# Mutations in a minibinder designed against a Rap1a/Tai family immunity protein

The target was a Rap1a/Tai family immunity protein.

Target sequence: MKKLALMLALAGGPAAAQMITANELYDICAQTTDVEVAECYAYATGAHEAFSDAGRLGGLDKYCPPREASNAEIPRLFGQYLRQNQNTADWGASTVIYLALLDAYPCQ

Starting binder sequence: NDESDEDKKEKIEIIKEILKAIMEKQGQKKYKPIDYVIDVLDELKEAIEKGESEEEKRKIKNRILFLLNGMPSSEARDAYDIIKSM

Predicted starting complex, target first:
Amino acid sequence: MKKLALMLALAGGPAAAQMITANELYDICAQTTDVEVAECYAYATGAHEAFSDAGRLGGLDKYCPPREASNAEIPRLFGQYLRQNQNTADWGASTVIYLALLDAYPCQ
Amino acid sequence: NDESDEDKKEKIEIIKEILKAIMEKQGQKKYKPIDYVIDVLDELKEAIEKGESEEEKRKIKNRILFLLNGMPSSEARDAYDIIKSM
Repeated sequence: MKKLALMLALAGGPAAAQMITANELYDICAQTTDVEVAECYAYATGAHEAFSDAGRLGGLDKYCPPREASNAEIPRLFGQYLRQNQNTADWGASTVIYLALLDAYPCQ
Repeated sequence: NDESDEDKKEKIEIIKEILKAIMEKQGQKKYKPIDYVIDVLDELKEAIEKGESEEEKRKIKNRILFLLNGMPSSEARDAYDIIKSM
């Protein structure tokens, strides 16, 4: 799977990049280099912004971060969810982020 | 589309059985994400039974398609195609 995904990323356009798995993102988020830390944060924040917009427009279920929540927490919430739900390791990374945010930020 | 409500509900039940089979192979307590997909499928079934608007059913359908598209298995791809055709 990793070899096939890498080959698709090297050969393809945006659709190949959308197939990054939750485990691949987890590995990126576990690194301490400036580039990978920025990639992790940008991916998680970008996914969150898209899902928040979709929820506002009725295309996805909403989640409700409390006022004090920070987007910097999203990689941690993602990692927690993946560790608790290891069967999602080969799911799309953005889908697992969405499920993690739904789980962490229920609307009351 | 010309598909009857009963045919749509039958397709939903088939997809739920596929998802349950995937869960059984990996233990039920570790399958919270699949339980959520099943819950959204049940929301669609209920919307059909209650005669909700096409817009409301389309929104639920789109959530299911989003979730199935994020799953890696060929069974999830088959389920995606079934839901999309509805």

All structures and effects on binding were computational predictions, and none was measured.

## Step 1: Y31L and F66Y

Y31L with F66Y gave a large predicted loss against the starting design, the first reference. In a binder loop, Leu31 rested on target Asn87 as the tyrosine had. On helix 3, Tyr66 kept the phenylalanine's contacts with target Phe51, Leu60 and Tyr98, reached Thr95 and hydrogen-bonded to the Ser94 backbone. Burying a hydroxyl may have been costly, but neither mutation was tested alone.

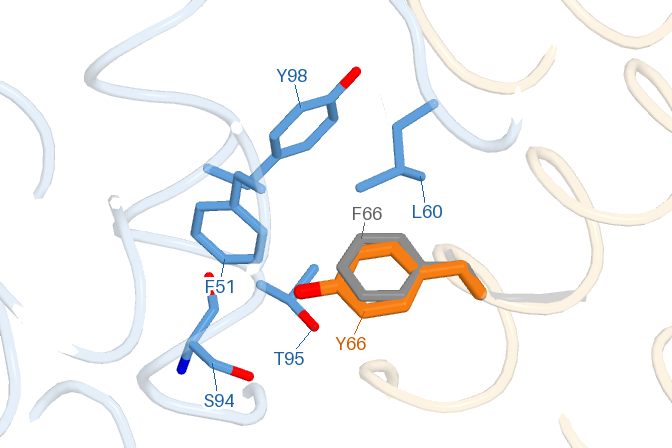
F66Y (old side chain gray, new orange) with target Phe51, Leu60, Ser94, Thr95 and Tyr98 (blue). Here and below, any dashes link polar atoms that lie close in one sampled model; some don't hold up in repeat predictions, and the text doesn't count them.

## Step 2: K32W and P33S

The helix 2 mutations K32W and P33S made a much poorer predicted binder. Trp32 lay against target Tyr81, Leu102 and Asp103 but could not reproduce the lysine's salt bridge to Asp103. Ser33 hydrogen-bonded to target Asn87 and still touched Trp91, yet lacked the proline's packing against Tyr81, Asn85 and Thr88. Either loss could have mattered.

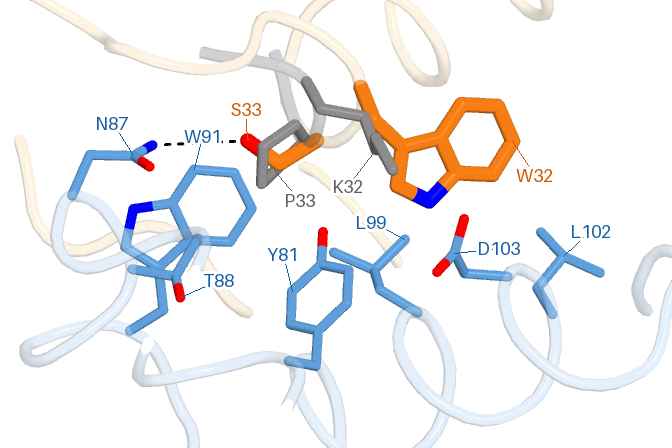
K32W and P33S with target Tyr81, Asn87, Trp91 and Asp103.

## Step 3: F66H

F66H underperformed by a wide margin in silico. Histidine met the same target residues as phenylalanine, namely Phe51, Leu60 and Tyr98. Its smaller, more polar ring was probably a weaker match for this hydrophobic patch.

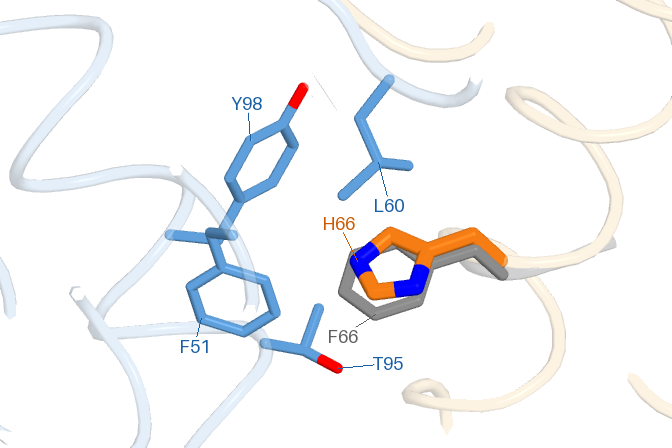
F66H with target Phe51, Leu60, Thr95 and Tyr98.

## Step 4: K30I and F66R

The predicted effect of K30I with F66R was strongly negative, and the binder could not be placed reliably on the target. Binder loop residue Lys30 had made no lasting contact. Suspicion therefore fell mainly on Arg66, which replaced a ring suited to the hydrophobic patch with a charged chain.

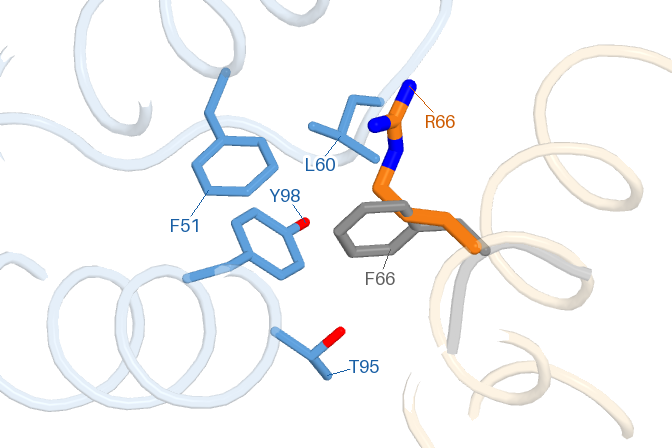
F66R with target Phe51, Leu60, Thr95 and Tyr98.

## Step 5: R63N

R63N produced a large predicted gain and became the reference. On helix 3, Arg63 had lain along target loop residues Gly59, Leu60 and Asp61, forming a salt bridge with the last; Asn63 touched only Leu60. Binder Tyr31 gained a hydrogen bond to the target Asn85 backbone, and binder Lys59 reached target Gly59. Binder Tyr36 lost its hydrogen bond to target Asp61, while binder Glu43 no longer sat near that like charge. The shorter side chain may have let the binder settle more favorably, outweighing the lost salt bridge.

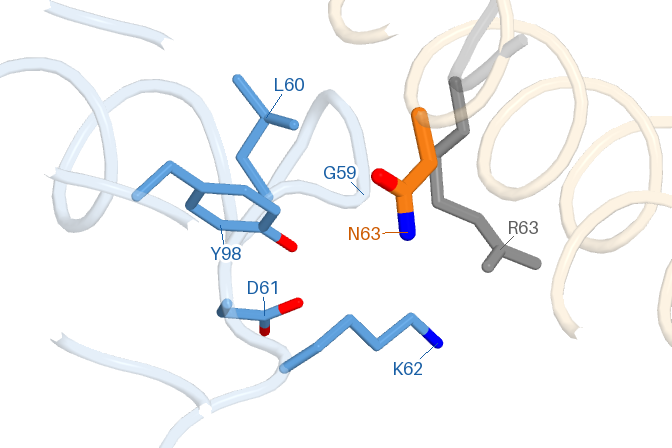
R63N with target Gly59, Leu60, Asp61 and Tyr98.

## Step 6: R58Y and G70A

With R58Y and G70A, both on helix 3, the binder was much less likely to bind, by the model. Arg58 had hydrogen-bonded to the backbone of target Leu57, a residue that Tyr58 only grazed. Ala70 retained the backbone hydrogen bond to target Gly92 and touched Thr95, but binder Leu67 left target Tyr98. The added methyl may have displaced the helix, although the missing arginine bond was also a plausible cause.

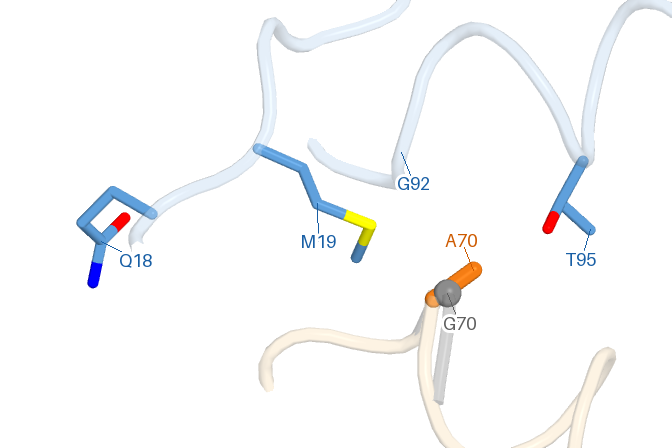
G70A with target Met19, Gly92 and Thr95.

## Step 7: K32N and K59H

A large predicted loss followed K32N and K59H. Asn32 gave up the salt bridge to target Asp103 and merely brushed Asn87, while neighboring binder Tyr31 lost its hold on target Asn85 and Asn87. His59 lay against target Gly58 and Gly59 as the lysine had, so removing the charge at position 32 seemed the likelier cause.

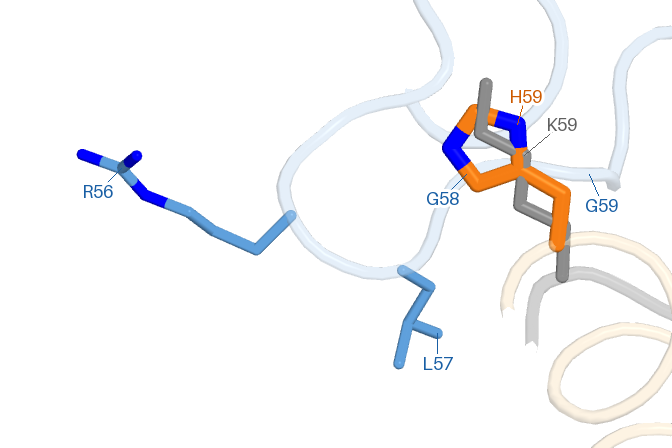
K59H with target Leu57, Gly58 and Gly59.

## Step 8: P33F and N69H

The variant carrying P33F and N69H greatly underperformed in silico and had no dependable binding pose. Asn69, on helix 3, had lacked a stable target contact, whereas Pro33 had nestled among target Tyr81, Asn85, Thr88 and Trp91. Phenylalanine may have been too bulky there, or unable to supply proline's backbone rigidity.

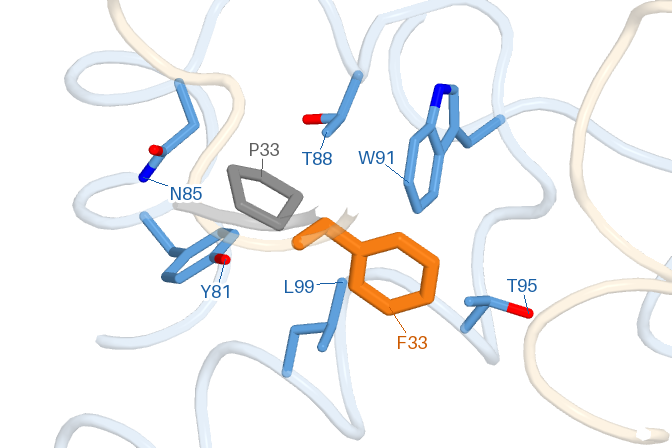
P33F, overlaid on the reference pose, with target Tyr81, Asn85, Thr88 and Trp91.

## Step 9: M23I and Y31D

M23I with Y31D yielded a better predicted binder, and both were carried forward. Position 23, on helix 1, had no persistent target contact with either side chain. Tyr31 had hydrogen-bonded to the backbone of target Asn85, Asn87 and Thr88, whereas Asp31 only skimmed Asn87. Elsewhere, binder Asn63 gained a hydrogen bond to target Tyr98. The contacts did not readily explain the improvement or show which mutation produced it.

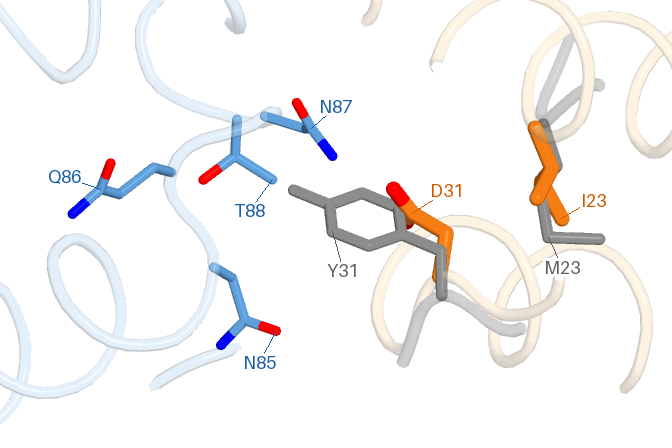
Y31D and M23I with target Asn85, Asn87 and Thr88.

## Step 10: F66Y and M71K

For F66Y with M71K, the predicted effect was negative. Tyr66 preserved the ring's packing and hydrogen-bonded to target Ser94, and binder Asn63 bonded to target Asp61. In the loop after helix 3, Lys71 lay on target Trp91 as methionine had. Bringing polar groups to these largely nonpolar surfaces may have cost more than the new bonds returned.

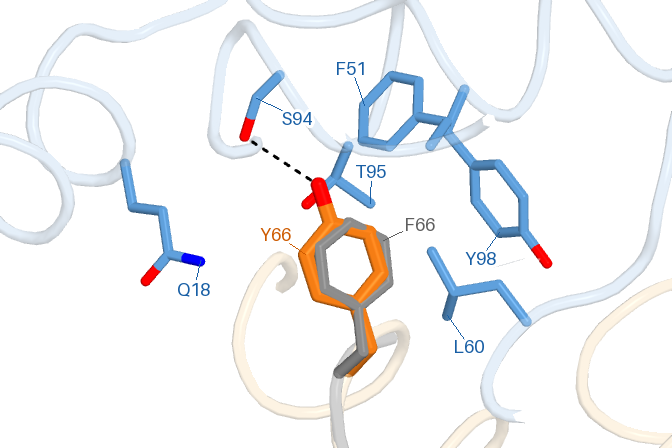
F66Y with target Phe51, Leu60, Ser94 and Tyr98.

## Step 11: K59N

K59N left predicted binding essentially unchanged and was not retained. Asn59 touched target Gly59, whereas the lysine had touched Gly58. This glycine stretch offered no charged partner, which may explain why the lysine's charge was dispensable.

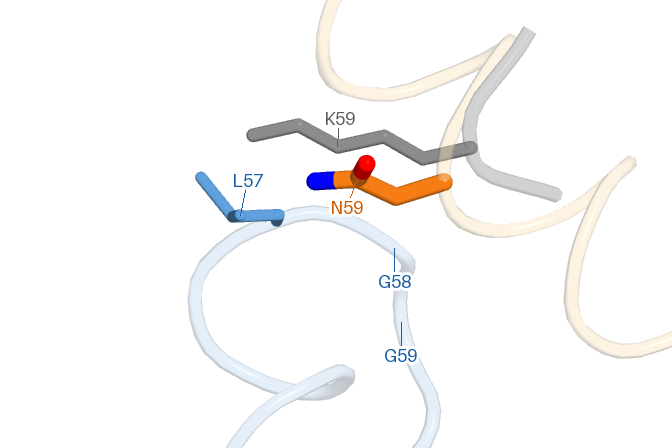
K59N with target Leu57, Gly58 and Gly59.

## Step 12: D31L and N63F

Together, D31L and N63F made a far poorer predicted binder. Leu31 made fuller contact with target Asn87 than the aspartate had. Phe63 packed against target Leu60, Lys62 and Tyr98 but could not keep the asparagine's hydrogen bond to Tyr98. Binder Phe66 lost target Thr95 and binder Leu67 lost target Tyr98, suggesting that the large ring pushed helix 3 out of place.

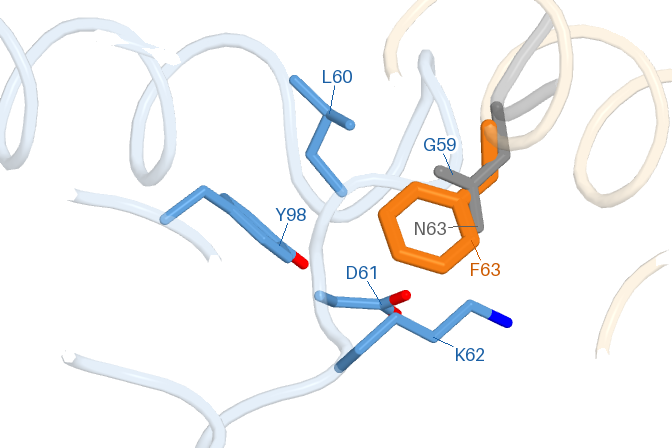
N63F with target Leu60, Lys62 and Tyr98.

## Step 13: N63A and F66Y

By the model, N63A with F66Y was far less likely to bind, and its position on the target was uncertain. Alanine removed the amide that had bonded to target Tyr98, while tyrosine again brought a hydroxyl to the hydrophobic patch. The two effects could not be separated.

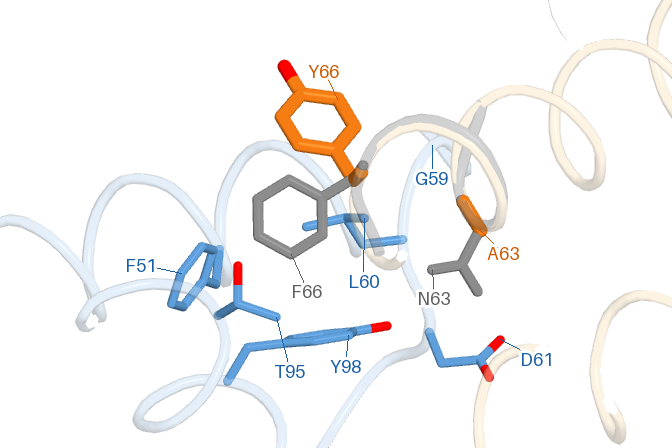
N63A and F66Y, overlaid on the reference pose, with target Phe51, Leu60 and Tyr98.

## Step 14: V37L and N63R

V37L with N63R underperformed the reference in silico. Neither valine nor leucine at position 37, on helix 2, engaged the target consistently. Arg63 restored the salt bridge to target Asp61, but the asparagine's bond to Tyr98 disappeared and binder Phe66 lost contact with target Thr95. As in step 5, arginine appeared to fit less well than asparagine.

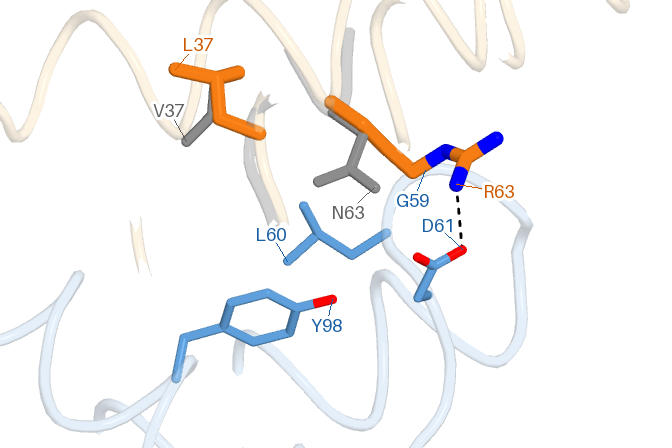
N63R and V37L with target Gly59, Leu60, Asp61 and Tyr98.

## Step 15: K59L and G70S

Combining K59L and G70S resulted in a predicted loss. Leu59 extended the lysine's contact with target Gly58 to Gly59. Ser70 kept the backbone bond to target Gly92 and added hydrogen bonds to Gly92 and Thr95, but binder Asn63 lost its bond to target Tyr98. Even a small side chain at position 70 may have shifted the helix, although Leu59 could have contributed.

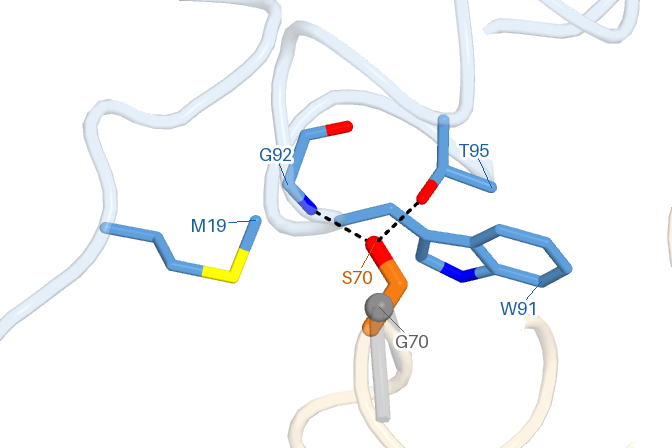
G70S with target Trp91, Gly92 and Thr95.

## Step 16: E43R and N62S

The variant with E43R and N62S outperformed the reference in silico and replaced it. Neither original residue had maintained a target contact in the reference. Arg43, on helix 2, formed a salt bridge with target Asp61, while Ser62, on helix 3, lightly touched target Gly59. Binder Tyr36 gained packing against target Tyr98, although binder Asn63 lost its bond to that residue. The new charge pair was the likelier source of the gain, but was not tested alone.

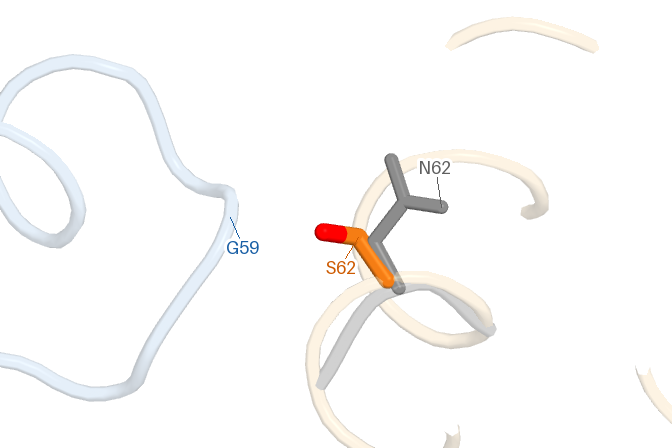
N62S with target Gly59.

## Step 17: Q26G and G70Y

Q26G and G70Y had a strongly negative predicted effect. Gly26 gave up the glutamine's packing and hydrogen bond with target Asn87, and may have loosened helix 1. Tyr70 kept the backbone bond to target Gly92 and reached Met19, but possibly crowded this close approach between the chains.

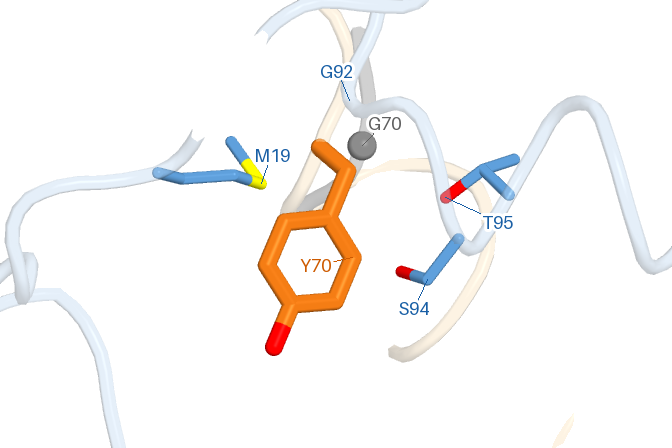
G70Y with target Met19, Gly92 and Thr95.

## Final design

The best design came from step 16 and carried M23I, Y31D, E43R, N62S and R63N. It was a much better predicted binder than the starting design, and its interface was modelled with confidence.

Final binder sequence: NDESDEDKKEKIEIIKEILKAIIEKQGQKKDKPIDYVIDVLDRLKEAIEKGESEEEKRKIKSNILFLLNGMPSSEARDAYDIIKSM

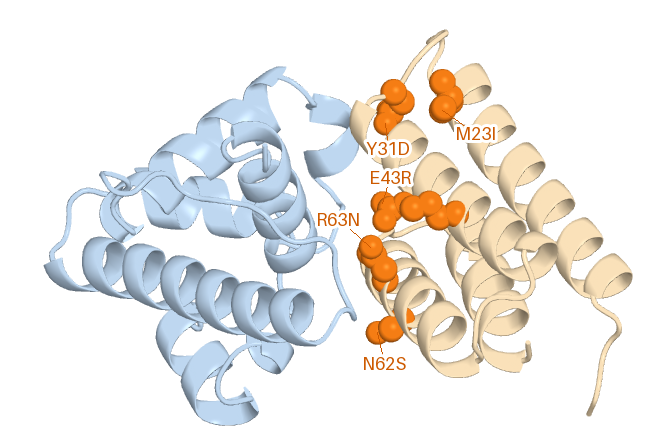
The final complex, with the target pale blue, the binder pale orange and the mutated side chains as orange spheres.

## What the predictions favored against this target

The predictions favored a nonpolar aromatic ring, binder Phe66, against target Phe51, Leu60, Thr95 and Tyr98, with binder Tyr36 and Leu67 also covering Tyr98. Compact Pro33, together with Ile34, Met71 and Pro72, packed around target Trp91. Glycine was preferred at binder position 70, where the backbone bonded to target Gly92.

Positive side chains at binder positions 32 and 43 paired with target Asp103 and Asp61, respectively, and binder Gln26 and Asp31 hydrogen-bonded to target Asn87. At binder position 63, beside target Leu60, a modest polar asparagine was favored over arginine. Binder position 59 accepted either lysine or asparagine.

The predictions argued against more polar residues at position 66, any side chain at 70, bulk at 63, and replacing Lys32 or Pro33. Apart from R63N, F66H and K59N, these preferences were inferred from paired mutations or modelled contacts. Extra hydrogen bonds or packing did not by themselves improve predicted binding.